Side-chain requirements for a minibinder against a PH domain-containing protein

A surface that mixes small nonpolar patches with charged side chains and exposed backbone poses a double problem: a partner must cover the patches while compensating the polar groups that lose their water. Such is the site considered here, on a PH domain-containing protein from Dikarya, and the partner is an 88-residue helical minibinder. All structures and effects below are computed, not measured, with each outcome reflecting how a structure prediction rates the interface.

Target sequence: MSSIWTALIRTHHITSRKKVGKLRSAASNHDIYALLRSGGCPGIMYCEGSESGVKDWVADVQRLRYKDFQLVKKAAEKQSDDDDDDGNGGGHGHGRRKSEINNRDEGGRLEEVGSVKEFGACMAERGVTRWWRNGMGYVHDD

Starting binder: PENREFQREVAEMVYRMADEYEREAERFAPLSPRIKRVLKQIRAKANEIKEYLKNPNASLFKFWAMMDEQNEKMAEYRELIAEAKAAQ

In silico complex, binder last:
């Protein structure tokens, strides 16, 4: 019941400042973290929070009628890189507390990045790189 | 897998945006050499991206890096054309 849920959305682009403002309010209202790749092509949206918060936020995005909206990873329990592949073994060194960082900032907020590279870096910080790459396409190698 | 369709859709969108930029720029002729070069780079990269996706072993890292480069060039075009409009 207290599991963390995620979803991943794509669009052609996210350029309307009015719609982004509505999404920022929605992230606050549903107490979820949202990350947008905005200002160019493609538009990408990540969200993370409770099951109901994530599902409600996805519904709000759909009502904004972004061109070519696609839910490329449906709302589901977060699939962390560490949970899925203990043999990946390398995550030590920094010892980052991905869940703790997210929990400390759970007042509901929306962040924007201007590139797919930056978006991918944020996904790595949240420990969902494999999940994110799968949603955006085939993982070639690391 | 299904995400190859998304990549093709995004590649087509930047290809169409190159068309839009070229049409816009024609209305502000004569164009500066800088704008002409940037438009040529945008068109070339848009074609390169579409051709890269025909490779069944296309790397997602390389595809998205190409897209980031394209977005940077498109942003440069938008700044240059805005400056040209303001000088009118």
């Amino acid at each position: 019941m207290s599991s963390i849920w995620t979803a991943l959305i794509r669009t052609h682009h996210i350029t309307s400042r009015k719609k982004v403002g509505k999404l920022r309010s929605a992230a606050s209202n549903h107490d979820i973290y949202a990350l947008l790749r905005s200002g160019g092509c493609p538009g990408i949206m990540y969200c993370e929070g409770s099951e109901s918060g994530v599902k409600d936020w996805v519904a709000d995005v759909q009502r904004l009628r972004y061109k070519d909206f696609q839910l490329v990873k449906k709302a589901a329990e977060k699939q962390s890189d560490d949970d899925d592949d203990d043999g990946n073994g390398g995550g030590h060194g920094h010892g980052r507390r991905k869940s703790e960082i997210n929990n400390r900032d759970e007042g509901g907020r929306l962040e924007e990045v201007g590139s797919v590279k930056e978006f991918g870096a944020c996904m790595a910080e949240r420990g969902v790189t494999r999940w994110w790459r799968n949603g955006m396409g085939y993982v070639h190698d690391d | 897998p299904e995400n190859r369709e998304f990549q093709r859709e995004v590649a087509e969108m930047v290809y169409r945006m190159a068309d839009e930029y070229e049409r816009e720029a024609e209305r502000f002729a004569p164009l500066s050499p800088r704008i002409k070069r940037v438009l040529k780079q945008i068109r070339a990269k848009a074609n390169e991206i579409k051709e890269y996706l025909k490779n069944p072993n296309a790397s997602l890292f390389k595809f998205w890096a190409m897209m980031d480069e394209q977005n940077e060039k498109m942003a440069e075009y938008r700044e240059l054309i805005a400056e040209a409009k303001a000088a009118q």

The binder presents helices 1 and 3 to the target. Each mutant carries substitutions in the binder and is compared with the incumbent, the best design up to that point.

1. S59->T ranks worse, and the starting design remains the incumbent. Binder S59, in the loop before helix 3, has no persistent target contact, yet the threonine mutant cannot be placed reliably on the target. The contacts do not explain this result.

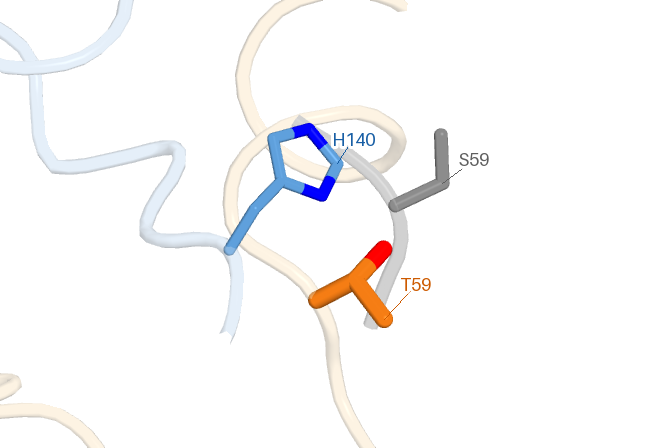
S59->T beside target H140, with the old side chain in gray, the new one in orange and the target in blue. These views use one predicted model apiece and draw its polar contacts as dashes; the text counts only contacts that most of the models share.

2. With V14->L, the modelled interface deteriorates, so valine stays. This helix 1 residue rests against target C41, whereas leucine leaves the binding mode uncertain. The space beside the cysteine may be too tight for a longer side chain.

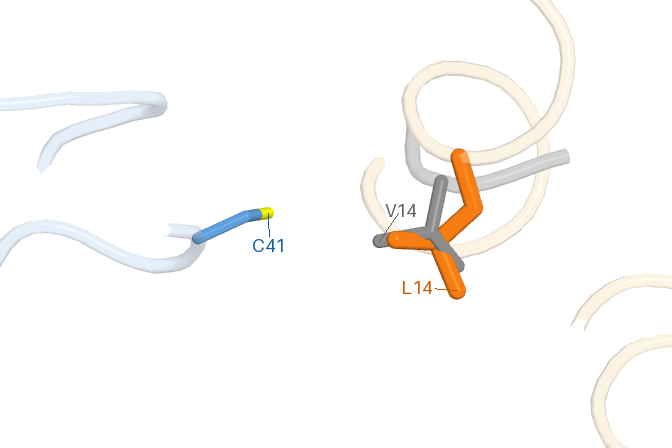
V14->L, shown with target C41.

3. W64->Y is predicted to be advantageous and becomes the incumbent. On helix 3, tryptophan covers target P42, V116 and M136; tyrosine keeps these partners and adds target Y138. Elsewhere, binder N3 gains a hydrogen bond to target R10, while binder Q7 loses one to the backbone of target M136. The smaller ring plausibly fits this nonpolar patch better and lets helix 1 settle differently.

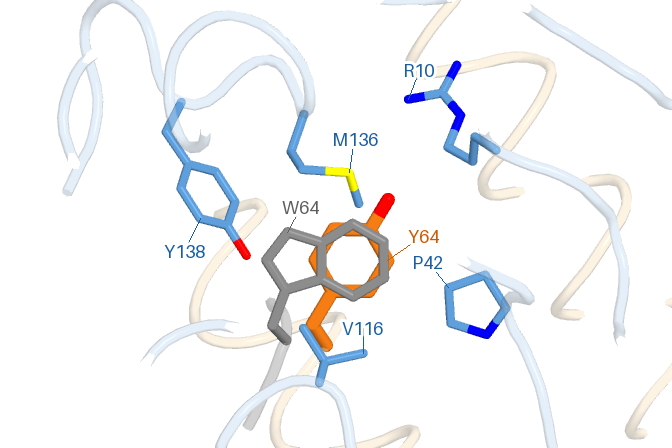
W64->Y among target R10, P42, V116, M136 and Y138.

4. N71->L is predicted to destabilize the complex severely and is dropped. The helix 3 asparagine lies against target G40 and hydrogen-bonds to the backbone of target C41. With leucine, no dependable arrangement emerges. The two side chains are similar in size, which suggests that the loss of a polar partner for the target loop is responsible.

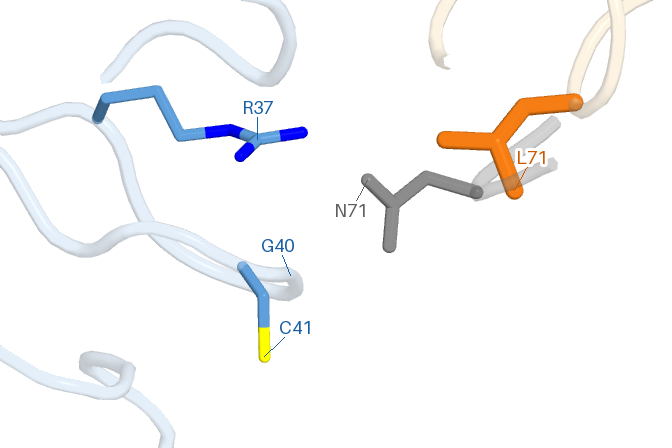
N71->L near target R37, G40 and C41.

5. The combination of N3->H, M67->W and D68->H ranks far worse, and none of it is kept. In the incumbent, binder N3 bonds to target R10 and binder M67 touches target C41. Binder D68, on helix 3, forms a salt bridge with target R37 and hydrogen bonds to the backbone of target V116 and K117. The mutant has no well-defined placement, and the blame cannot be assigned to any one substitution.

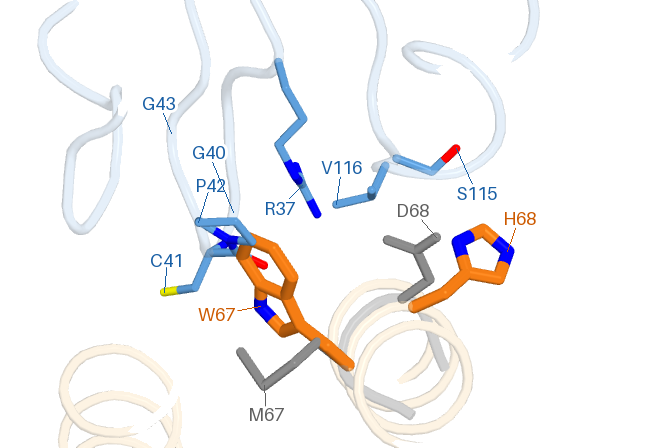
D68->H and M67->W laid onto the incumbent's pose, with target residues including R37, C41, P42, S115 and V116.

6. M67->V is predicted to be damaging, and methionine is retained. From helix 3, methionine packs against target C41, but valine only grazes target C41 and P42. The binder shifts, and helix 1 loses hydrogen bonds to target R10 and H12. A short, branched side chain apparently lacks the reach needed here.

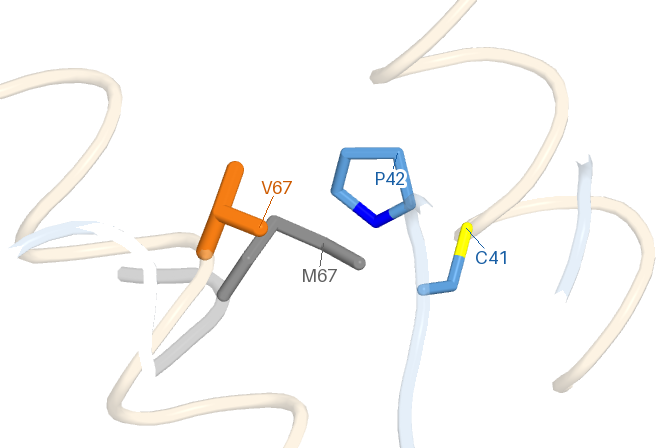
M67->V beside target C41 and P42.

7. N57->L leaves the ranking essentially unchanged, and the incumbent stands. Neither residue at this loop position makes lasting contact with the target, which probably explains why the change in polarity matters so little.

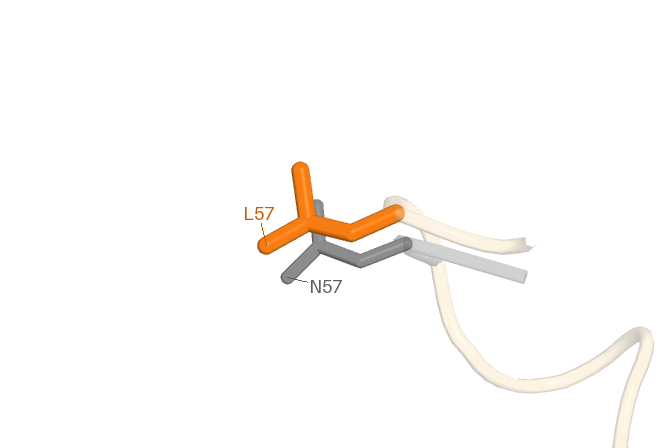
N57->L, with no target residue near enough to be drawn.

8. F61->E improves the modelled interface and is carried forward. Phenylalanine, early in helix 3, lies against target D142. Glutamate instead forms a salt bridge with target R133 and leans on target Y138. The charge pair may account for the gain, which comes despite the loss of the bond from binder N3 to target R10.

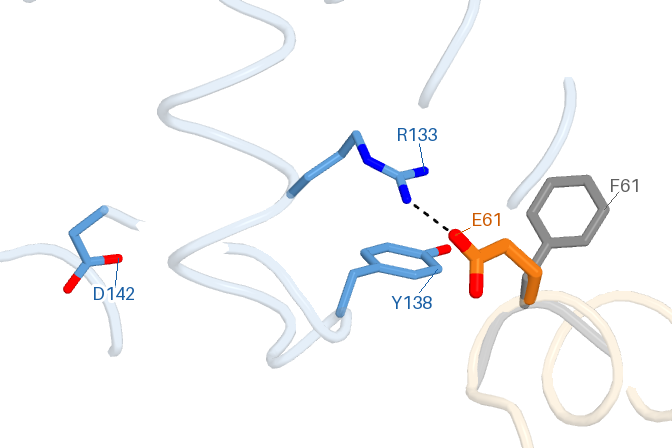
F61->E with target R133, Y138 and D142.

9. Together, E2->T, M13->E and E61->F rank better, and all three enter the incumbent. On helix 1, binder M13 touches target H12, H13 and C41; glutamate keeps the latter two contacts and adds a hydrogen bond to target H13. Binder T2 brushes target R10, where E2 had no steady partner, and the bond from binder N3 to that arginine returns. The restored binder F61 gives up the salt bridge but lies against target R133 and Y138. Pairing a carboxylate with histidine is a plausible source of the gain, although no mutant isolates it.

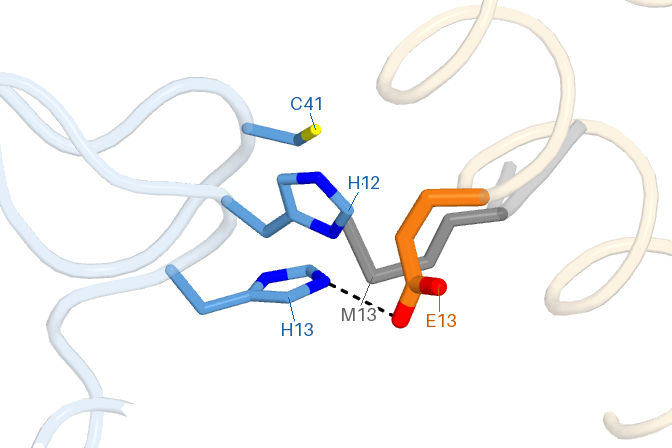
M13->E facing target H12, H13 and C41.

10. E9->D is predicted to destabilize the complex, so glutamate stays. Binder E9, on helix 1, hydrogen-bonds to target H12. Aspartate, one methylene shorter, loses this bond and sits near the like charge of target D68, while binder E13 loses its hold on target H13. Since the charge is conserved, reach seems to be the deciding property.

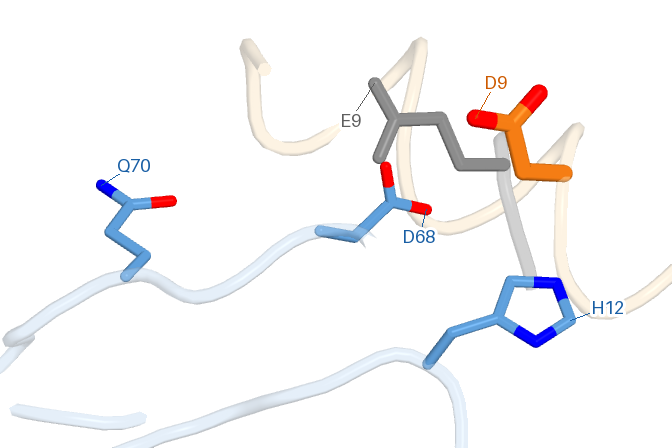
E9->D with target H12, D68 and Q70.

11. D68->W in the binder is predicted to be highly damaging and is discarded. Aspartate fits against target S115 and V116 and hydrogen-bonds to the backbone of target V116 and K117. The tryptophan mutant finds no convincing docking geometry. A small carboxylate is well suited to accepting bonds from backbone NH groups, a role that a bulky indole is unlikely to fill.

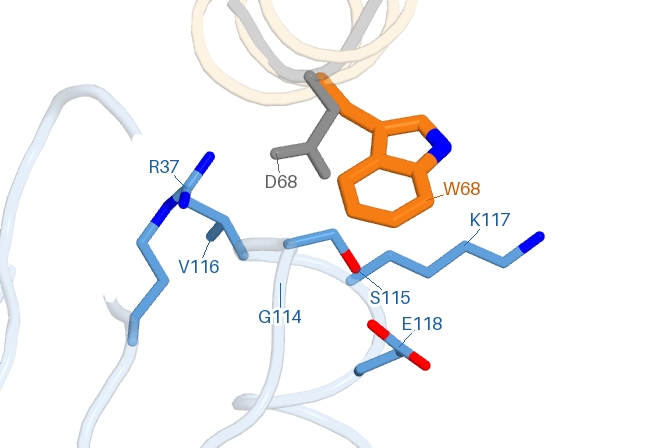
D68->W laid onto the incumbent's pose, beside target R37 and the stretch from G114 to E118.

12. A58->G, N71->S and I81->L are predicted to be tolerated as a set, ranking about level with the incumbent without replacing it. Binder positions 58, in a loop, and 81, in helix 3, have no steady target contact before or after. Serine at 71 trades the bond to the backbone of target C41 for one to target R37, which also gains a salt bridge with binder D68. Set against the leucine mutant, this suggests that position 71 needs a hydrogen-bonding group but can change partners.

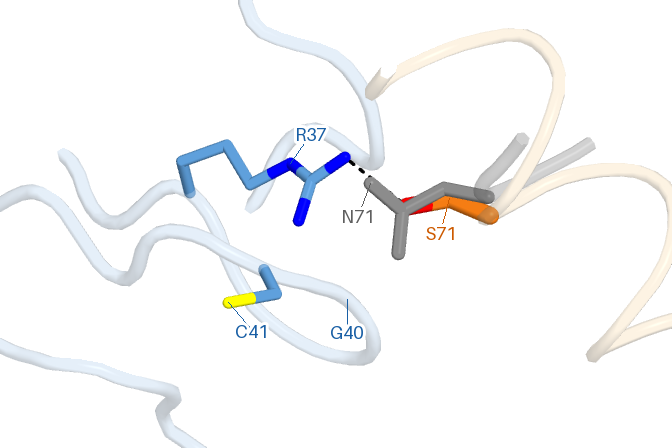
N71->S near target R37, G40 and C41.

13. V10->T ranks worse and is not retained. Both side chains reach from helix 1 to target H12 and C41, so the contacts alone do not explain the difference. Threonine has nearly the shape of valine, and the cost may lie in partly burying its hydroxyl.

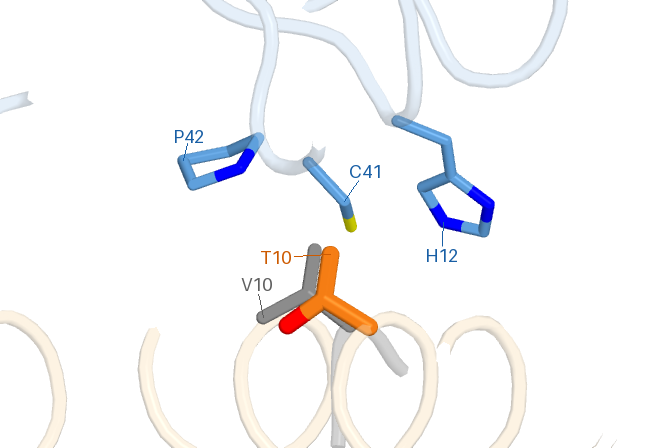
V10->T with target H12, C41 and P42.

14. Under M67->D, the modelled interface deteriorates sharply, and the incumbent stands. Aspartate gains a salt bridge with target R37 but gives up methionine's packing against target C41, and binder E9 loses its bond to target H12. As with valine, the inference is that this position needs a long nonpolar side chain, for which a new charge pair does not compensate.

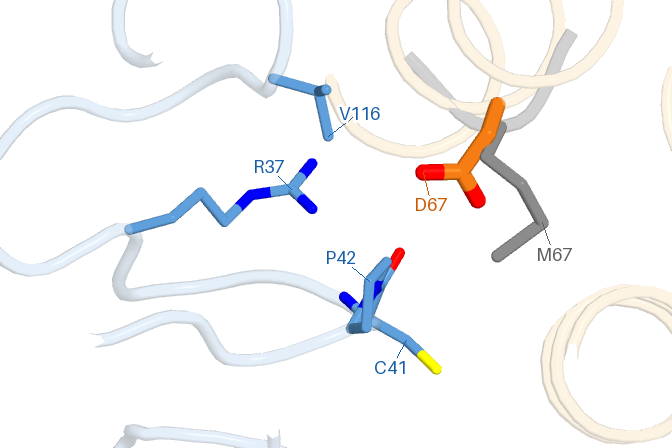
M67->D among target R37, C41, P42 and V116.

15. L60->A is predicted to stabilize the complex and becomes the incumbent. At the start of helix 3, alanine touches target G137 and Y138 just as leucine does, while binder E9 loses some packing against target H12. The contacts offer no clear reason for the gain, though a methyl group may sit more comfortably against this target loop.

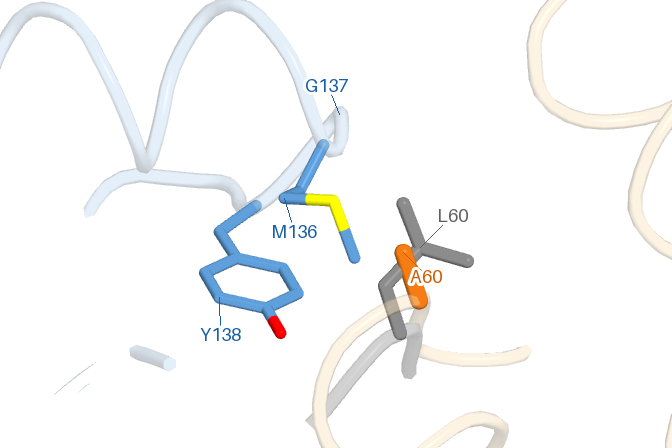
L60->A beside target M136, G137 and Y138.

16. The mutant bearing N3->S, F6->T and M67->W ranks far worse and is set aside. In the incumbent, binder N3 bonds to target R10, binder F6 spreads from helix 1 over target R10, T11, P42 and Q70, and binder M67 meets target C41. The mutant cannot be positioned with confidence. Loss of the aromatic ring and crowding by tryptophan are both plausible causes, but none of these substitutions is examined alone.

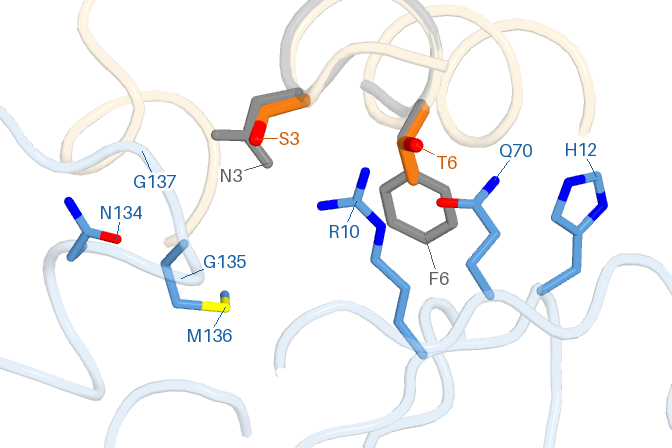
N3->S and F6->T laid onto the incumbent's pose, with target R10, H12, Q70 and N134 to G137.

The best design overall is mutant 15, which differs from the start by E2->T, M13->E, L60->A and W64->Y. It ranks far better than the starting binder, and its interface is predicted with confidence.

Its sequence: PTNREFQREVAEEVYRMADEYEREAERFAPLSPRIKRVLKQIRAKANEIKEYLKNPNASAFKFYAMMDEQNEKMAEYRELIAEAKAAQ

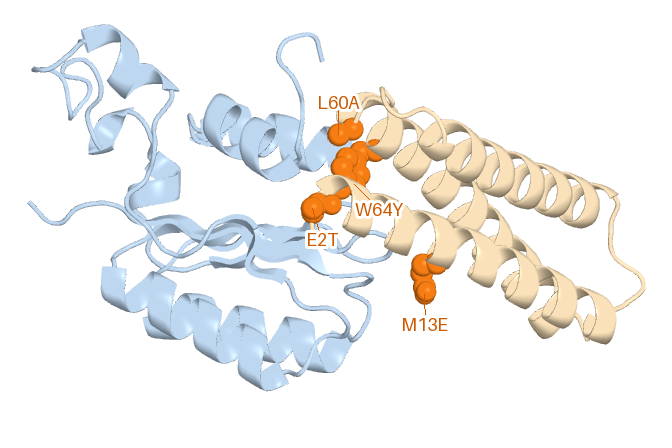
The whole final complex, with the target in pale blue, the binder in pale orange and the side chains that differ from the start as orange spheres.

The predictions favor a binder that surrounds target C41 and P42 with nonpolar groups of well-matched size: valines at binder positions 10 and 14, methionine at 67, and tyrosine in preference to tryptophan at 64. Binder F6 also packs broadly, although its contribution is not isolated. At position 60, against target G137 and Y138, alanine is preferred to leucine.

Around this core, the favored polar residues are aspartate at binder position 68 for the backbone of target V116 and K117, a small hydrogen-bonding residue at 71, and glutamate at 9 for target H12. Glutamate at 13, bonded to target H13, is supported only in combination. At 61, glutamate ranks better as a single substitution, although the best design carries phenylalanine.

The predictions disfavor extra bulk at binder position 14, a hydroxyl at 10, a shorter acid at 9, a short or acidic residue at 67, and large hydrophobic replacements at 68 or 71. They also prefer serine to threonine at 59, which in the best design hydrogen-bonds to target D142.